# Designing a minibinder against a bacterial DUF4259 domain-containing protein

The target is a DUF4259 domain-containing protein from bacteria.

Target sequence: MGAWNYGVFDDDTAYDALTDLKNSLDIIADMERYFDEVIQAEYIGYDEAHYALVSAAVIDSVINSFVYRCDEEDYFEWTSSQKCFDFSPLKQKAVTAIGAILSDNSELRELWEENEELYEAWKEDKLSMQKRLQQ

Starting binder: SVERFLERLRRRPGLSPEIRRVLERLAREAEARGGMFLGDYFFARLAEAMANPGDRERAEKMLKRFVKRVAEDPVLHRLARELQGAWERQRRRQ

Backbone model:
């Protein structure tokens, strides 16, 4: 596990995803693709899960003003700059993608299940994000 | 697991013997500390980034975050700093 805590931005792969979103030429299209890759996968890979979770967290930050612990110093400024986009149409796909990541066919969930102390906290953190995105 | 990471590390081209030794020690010390969230995925991705000159900026960011995370652990912090030095020496040869 490449993580130091159970939050979305507590894994180094999350920062690869954030960098790709910050450099995106069409952030809404890229987020939709990341969700679709997870939703349509027979087995969800570690990287694909993180790209979808980071996309969902960015939407949560923009729409709900939810505060994430993130080591990227400009995260708040950058997500504030993204408020000019309407992410509402992506909320249902984000909810569906989170559900898929929490399913039995998810590498990330399987890895977290091995951590008896933090698995439930990880799962509840993702369920809470999912609930916020459902309104 | 540490052993799964170490097997992959032995096969990974593009890393000096010095870097391999420090990564092995880091992985073992992190596991000894209950290091599920410092585990083999992080070290594997760091090794991949350090082995690829095209990933220099990514490797620097990963290592900087790691040094900060282990600042309160003298053993891991010393090893993380040693890794920085070993990687700088490898980069000079590229």
């Amino acid at each position: 596990m490449g993580a130091w805590n159970y939050g979305v931005f507590d894994d180094d792969t999350a920062y690869d995803a954030l960098t790709d979103l910050k450099n995106s030429l069409d952030i809404i299209a890229d987020m939709e693709r990341y969700f679709d890759e997870v939703i349509q996968a027979e087995y969800i890979g570690y990287d694909e899960a993180h790209y979808a979770l980071v996309s969902a967290a960015v939407i949560d930050s923009v729409i709900n003003s939810f505060v994430y612990r993130c080591d990227e110093e400009d995260y708040f400024e950058w997500t504030s700059s993204q408020k000019c986009f309407d992410f509402s149409p992506l909320k249902q796909k984000a909810v569906t993608a989170i559900g898929a990541i929490l399913s039995d066919n998810s590498e990330l969930r399987e890895l977290w299940e091995e951590n008896e102390e933090l698995y439930e906290a990880w799962k509840e953190d993702k369920l809470s994000m999912q609930k916020r995105l459902q309104q | 697991s540490v052993e799964r990471f170490l097997e992959r590390l032995r096969r990974r081209p593009g890393l000096s013997p010095e870097i391999r030794r420090v990564l092995e020690r880091l992985a073992r010390e992190a596991e000894a500390r209950g290091g599920m969230f410092l585990g083999d995925y992080f070290f594997a991705r760091l090794a991949e980034a350090m082995a690829n000159p095209g990933d220099r900026e990514r490797a620097e960011k990963m290592l900087k975050r790691f040094v900060k995370r282990v600042a309160e652990d003298p053993v891991l912090h010393r090893l993380a700093r040693e890794l920085q030095g070993a990687w700088e020496r490898q980069r000079r040869r590229q």

All structures and binding effects described here were predicted by computer rather than measured.

## 1. L38K

L38K was predicted to destabilize the complex with the target. In the starting design, L38 sat in a binder loop and formed a backbone-to-backbone hydrogen bond with the target's A3. With lysine there, the binder could not be placed reliably on the target, so there were no new contacts to interpret. Lysine has the same backbone groups as leucine, and the old contact alone did not explain the loss. The starting design remained the running best.

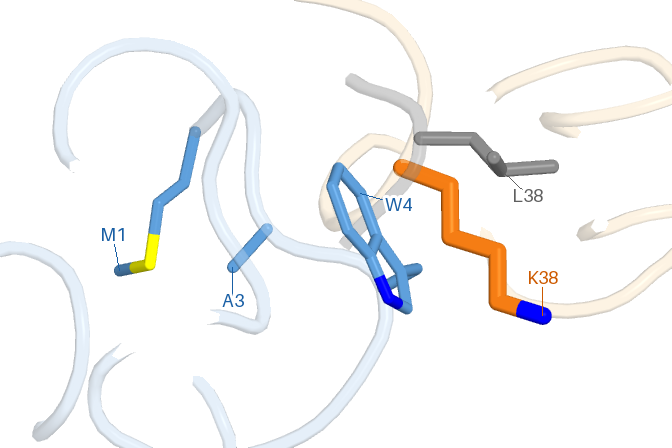
L38K near target residues M1, A3 and W4, with the old side chain in gray, the new one in orange and the target's residues in blue. The close-ups each come from a single predicted structure, whose polar contacts are dashed; the text counts only contacts that most of the models share.

## 2. R69H

Engineered into the starting design, R69H greatly tightened predicted binding. R69, in the binder's helix 4, had rested against the target's W4 and formed a salt bridge with its D12. Histidine gave up that bridge, but both hydrogen-bonded to and packed against the target's W4 and D71. A compact ring with polar nitrogens can do both jobs at once, which probably suited this pair of loop residues better than a long, flexible arginine did.

Other contacts moved too. The binder's R45 traded its salt bridge with the target's D47 for bridges with D12 and D16. The binder's R65 came to lie against the target's D71, while its R58 stopped packing against D16. Some of the gain may have come from this rearrangement. R69H was carried forward.

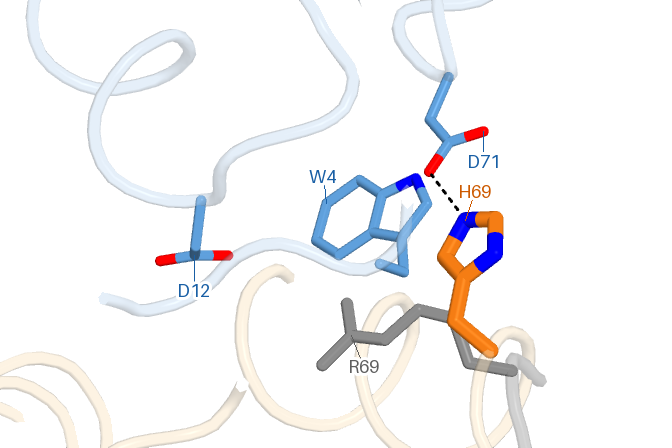
R69H with target residues W4, D12 and D71.

## 3. Y41R

Applied to this binder, Y41R was predicted to be beneficial. Y41, in the binder's helix 3, had touched the target's M1, Y46, E107 and L111, with a hydrogen bond to E107. Arginine kept the packing against Y46 and formed a salt bridge with E107, letting go of M1 and L111. On this acidic target, a charge pair with the glutamate was apparently worth more than the tyrosine's broader contact. The design with both R69H and Y41R became the running best.

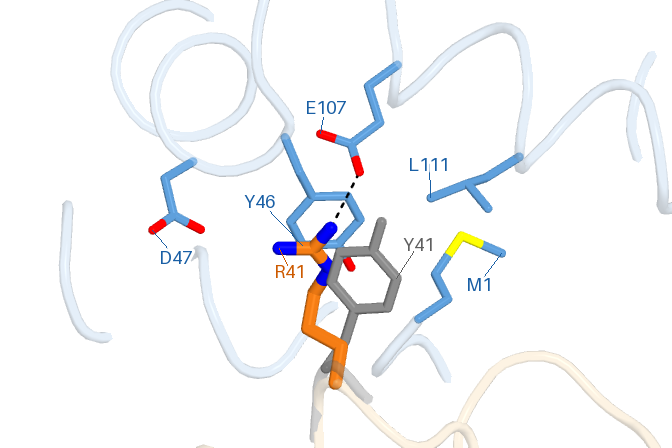
Y41R with target residues M1, Y46, D47, E107 and L111.

## 4. L63V

For the L63V variant, predicted binding stayed about the same. Position 63 is in the binder's helix 4, and neither leucine nor the smaller valine made lasting contact with the target. The binder's F42 picked up a contact with the target's G2, without evident benefit. The change was not kept.

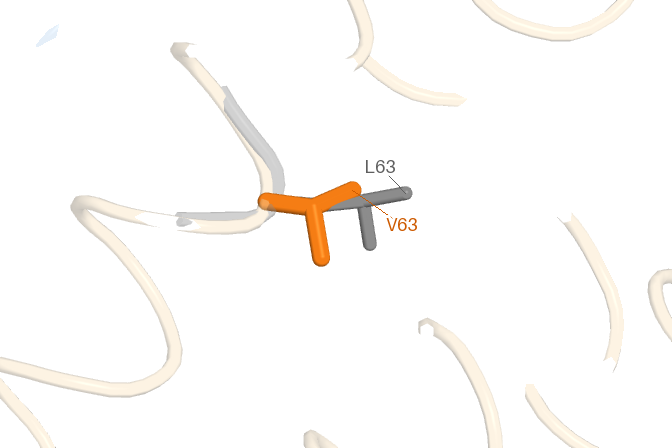
L63V, with no target residue close enough to be drawn.

## 5. L38K on the running best

Made this time alongside R69H and Y41R, L38K left the modelled complex about as stable as the running best. Here the binder's L38 only grazed the target's M1. Lysine formed a backbone hydrogen bond with M1 and a salt bridge with the target's E114, while the binder's M36 and F42 gained contacts with the target's W4 and G2, respectively.

Against that, the backbone hydrogen bonds from binder F37 to target A3 and from binder G39 to target M1 disappeared. The gains and losses may simply have cancelled, and the change was not kept. Since the same substitution had hurt the starting design, its effect seemed to depend on the surrounding interface.

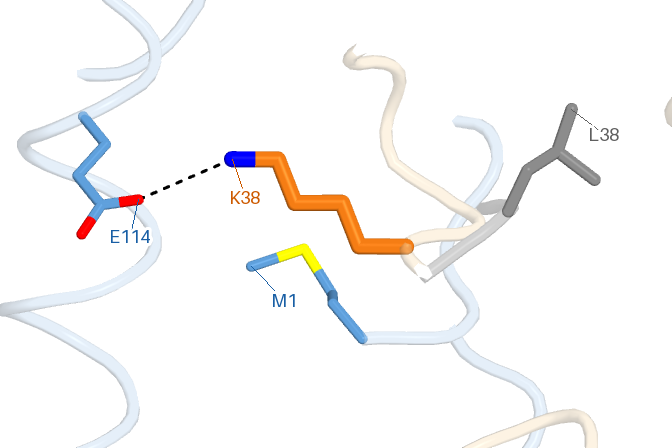
L38K with target residues M1 and E114.

## 6. G39L

Introduced into the running best, G39L loosened predicted binding. The binder's loop residue G39 had hydrogen-bonded through its backbone to the target's M1, whereas leucine merely leaned against M1. Nearby, the binder's F37 left the target's A3 and W4 for L111 and N115, and the binder's L38 also met L111.

Glycine needs little room and allows backbone angles that other residues resist. A bulky replacement probably reshaped the loop and drew F37 away from its usual partners. The variant was dropped.

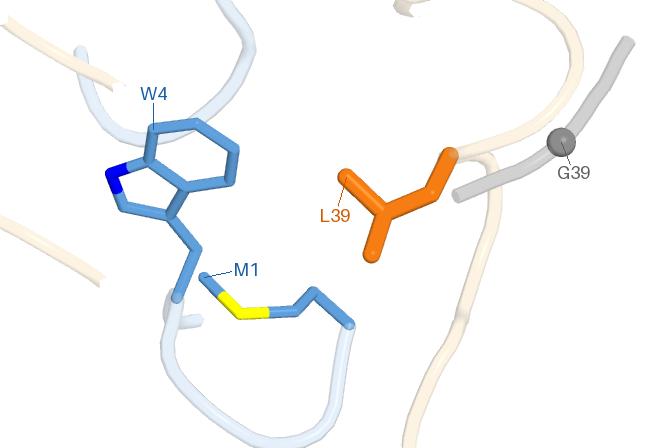
G39L with target residues M1 and W4.

## 7. A47S

A47S was predicted to be neutral for binding. Although it lies in the binder's helix 3, along with the interface residues R41 and R45, position 47 had no persistent contact with the target as either alanine or serine. The added hydroxyl found no partner there, and the running best stayed as it was.

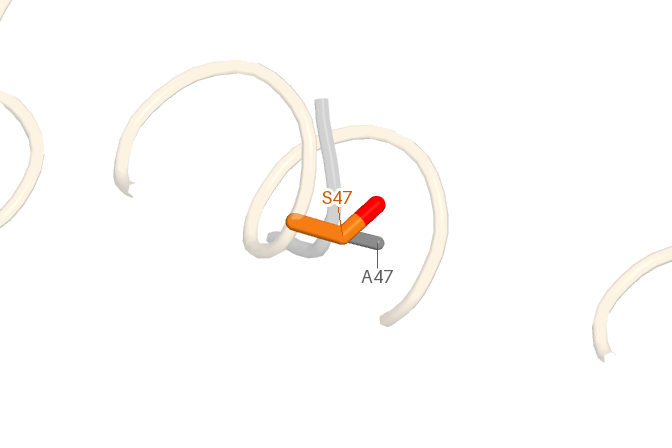
A47S, with no target residue close enough to be drawn.

## 8. R81L

With R81L, computed binding was essentially unchanged. Neither the arginine nor the leucine at this position in the binder's helix 5 engaged the target consistently. Removing a positive charge away from the interface therefore seemed to matter little, even with an acidic partner. The change was not carried forward.

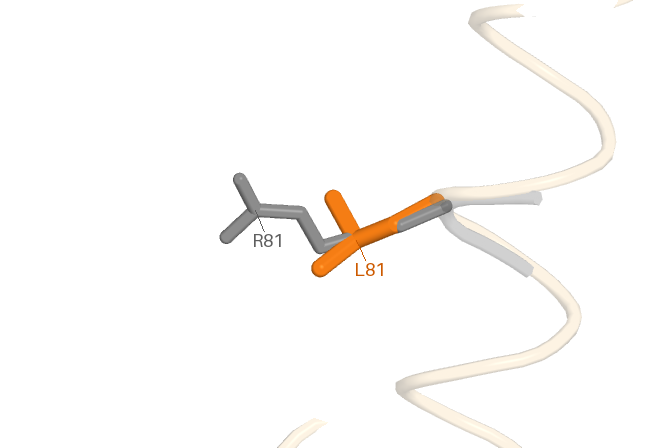
R81L, with no target residue close enough to be drawn.

## 9. R45A

R45A was predicted to destabilize the complex severely. From the binder's helix 3, R45 had lain against the target's D12 and T13 and formed salt bridges with D12 and D16, all on one target helix. Alanine, short and uncharged, held on to none of them.

The binder also shifted on the target. Its M36 lost the target's M1 and gained G2 and W4, and its F37 moved from A3 and W4 to L111. This suggested that the arginine helped set the binder's position as well as supplying charge attraction. The variant was discarded.

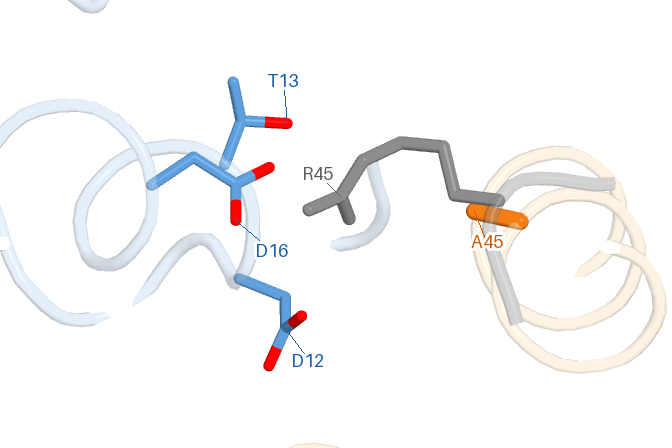
R45A with target residues D12, T13 and D16.

## 10. H69N

Built into the running best, H69N weakened predicted binding. Like histidine, asparagine at binder position 69 hydrogen-bonded to the target's W4 and D71 and packed against W4, but it no longer packed against D71. Elsewhere, the binder's K68 came against the target's D71, its K64 formed a salt bridge with E73, and its R41 replaced M36 in touching the target's M1.

Those additions did not make up the difference. Both arginine and asparagine had now fared worse than histidine, which suggested that the ring's fit against D71 mattered beyond hydrogen bonding alone. H69 stayed.

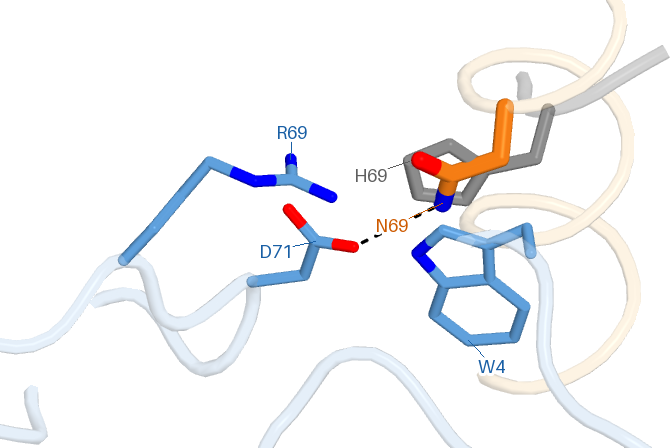
H69N in the binder, with the target's own W4, R69 and D71.

## 11. F37S

F37S was predicted to be detrimental to binding. In the binder's loop, F37 had rested on the target's A3 and W4 and made a backbone hydrogen bond with A3. Serine lost all of this and only brushed the target's M1. The binder's R41 again took over from M36 at M1, and the salt bridge between binder K61 and target E72 was lost.

A small polar side chain probably could not cover the nonpolar surface of A3 and W4 as phenylalanine had. The change was not kept.

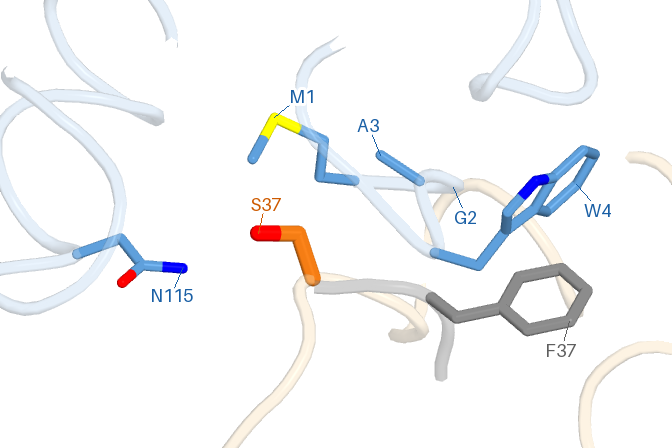
F37S with target residues M1, G2, A3, W4 and N115.

## 12. R45E

For the R45E variant, predicted binding deteriorated sharply. Glutamate made no stable contact with the target, so the binder lost the arginine's salt bridges to D12 and D16 and its packing against D12 and T13. The bridge from binder K61 to target E72 also went, and contact with the target's M1 passed from the binder's M36 to R41.

A negative charge facing aspartates would be expected to repel. However, alanine had also been very costly, so losing the arginine's interactions could account for much of the damage. R45 was retained.

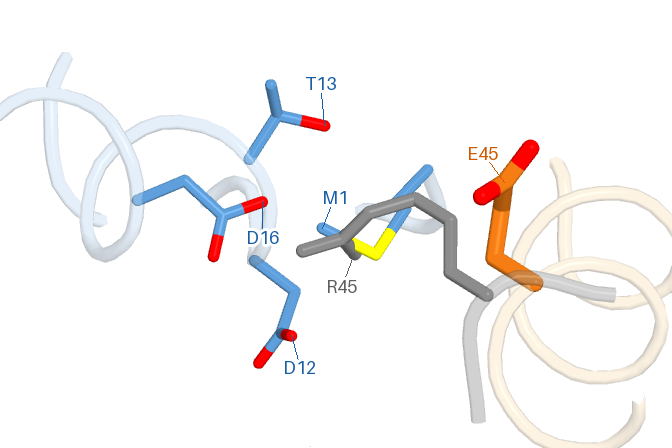
R45E with target residues M1, D12, T13 and D16.

## 13. F42E

F42E was predicted to destabilize the complex greatly. F42, in the binder's helix 3, had lain against the target's D12. The glutamate variant gave no trustworthy binding arrangement, so any explanation is tentative. It replaced a large nonpolar ring with a negative charge beside an aspartate, and either lost packing or repulsion could have been responsible. The variant was dropped.

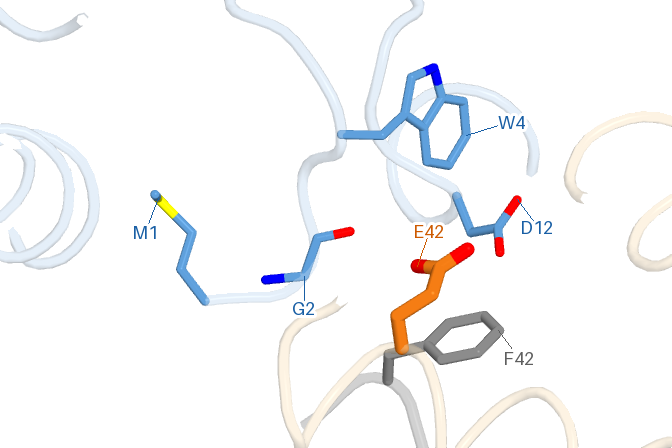
F42E with target residues M1, G2, W4 and D12.

## 14. R45H

Placed in the running best, R45H loosened predicted binding, though less than alanine or glutamate had. Histidine made only glancing contact with the target's T13 and formed neither of the arginine's salt bridges to D12 and D16. It is shorter than arginine and mostly uncharged at neutral pH, so it probably lacked both the reach and the charge for this site. The binder kept R45.

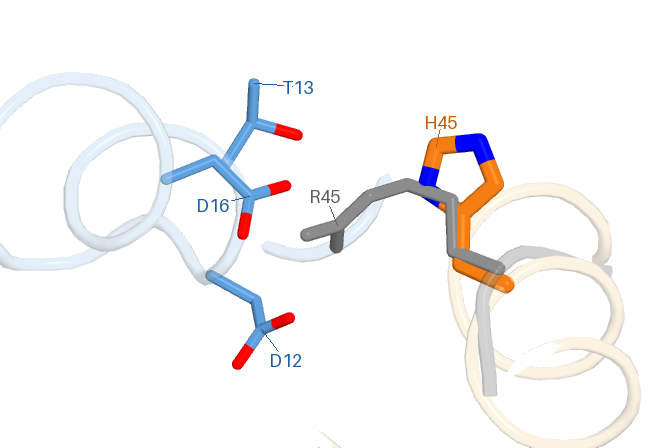
R45H with target residues D12, T13 and D16.

## 15. F37L

Applied to the running best, F37L was predicted to be neutral. Leucine preserved the backbone hydrogen bond with the target's A3 and the packing against A3 and W4, and it also reached the target's W112. The binder's M36 lost its contact with the target's M1. An aromatic ring thus appeared unnecessary at position 37, provided the side chain was sizeable and hydrophobic. With no clear gain, the change was not carried forward.

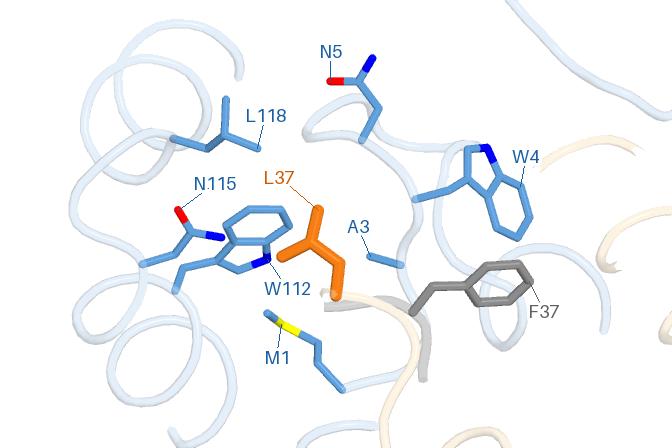
F37L with target residues M1, A3, W4, N5, W112, N115 and L118.

## 16. F37A

With F37A, computed binding deteriorated. Alanine kept the backbone hydrogen bond to the target's A3, added one to G2 and touched M1, but no longer packed against A3 or W4. The binder's M36 lost the target's M1, as it had at no evident cost with F37L.

Leucine had been tolerated while serine and alanine had not, so the side chain's coverage of A3 and W4 was the likely requirement. Backbone bonding did not substitute for it, and F37 stayed.

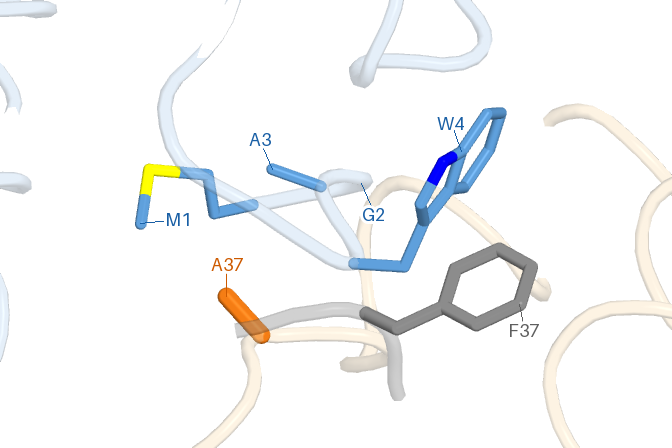
F37A with target residues M1, G2, A3 and W4.

## The best design and what the target wants

The best design overall carried R69H and Y41R. It was predicted to bind far better than the starting design, and its interface was modelled with confidence.

Final binder: SVERFLERLRRRPGLSPEIRRVLERLAREAEARGGMFLGDRFFARLAEAMANPGDRERAEKMLKRFVKHVAEDPVLHRLARELQGAWERQRRRQ

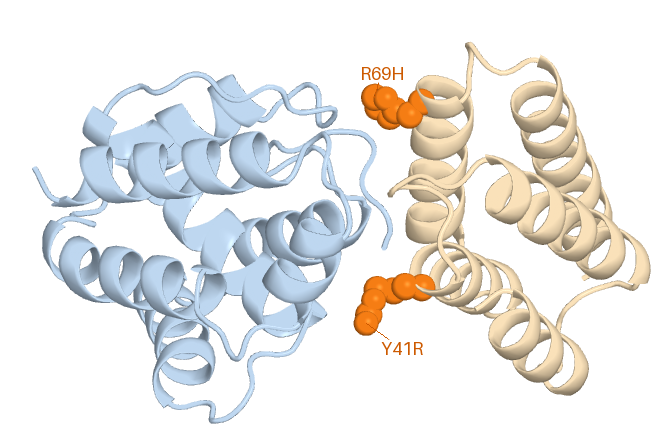
The whole final complex, with the target in pale blue, the binder in pale orange and the side chains that differ from the start as orange spheres.

The predictions favored positive charges placed directly against the target's acidic residues. Arginine at binder position 45 bridged the target's D12 and D16, and every replacement tried was worse. Arginine at position 41 paired with the target's E107 while resting on Y46. The binder's R58, K61, R65 and K68 added salt bridges to the target's D16, E72, D12 and D71, respectively, though none was tested by substitution.

Elsewhere, the predictions favored shape and packing. Histidine at binder position 69 suited the target's W4 and D71 better than arginine or asparagine. Position 37 needed a large hydrophobic side chain, phenylalanine or leucine, over the target's A3 and W4. Glycine was preferred to leucine at position 39, and phenylalanine to glutamate at position 42.

The changes to avoid, on these predictions, were acidic residues at binder positions 42 and 45, small side chains at 37 and 45, and bulk at 39. Lysine at position 38 was neutral at best, and the changes at positions 47, 63 and 81, which made no lasting contact with the target, offered no clear gain.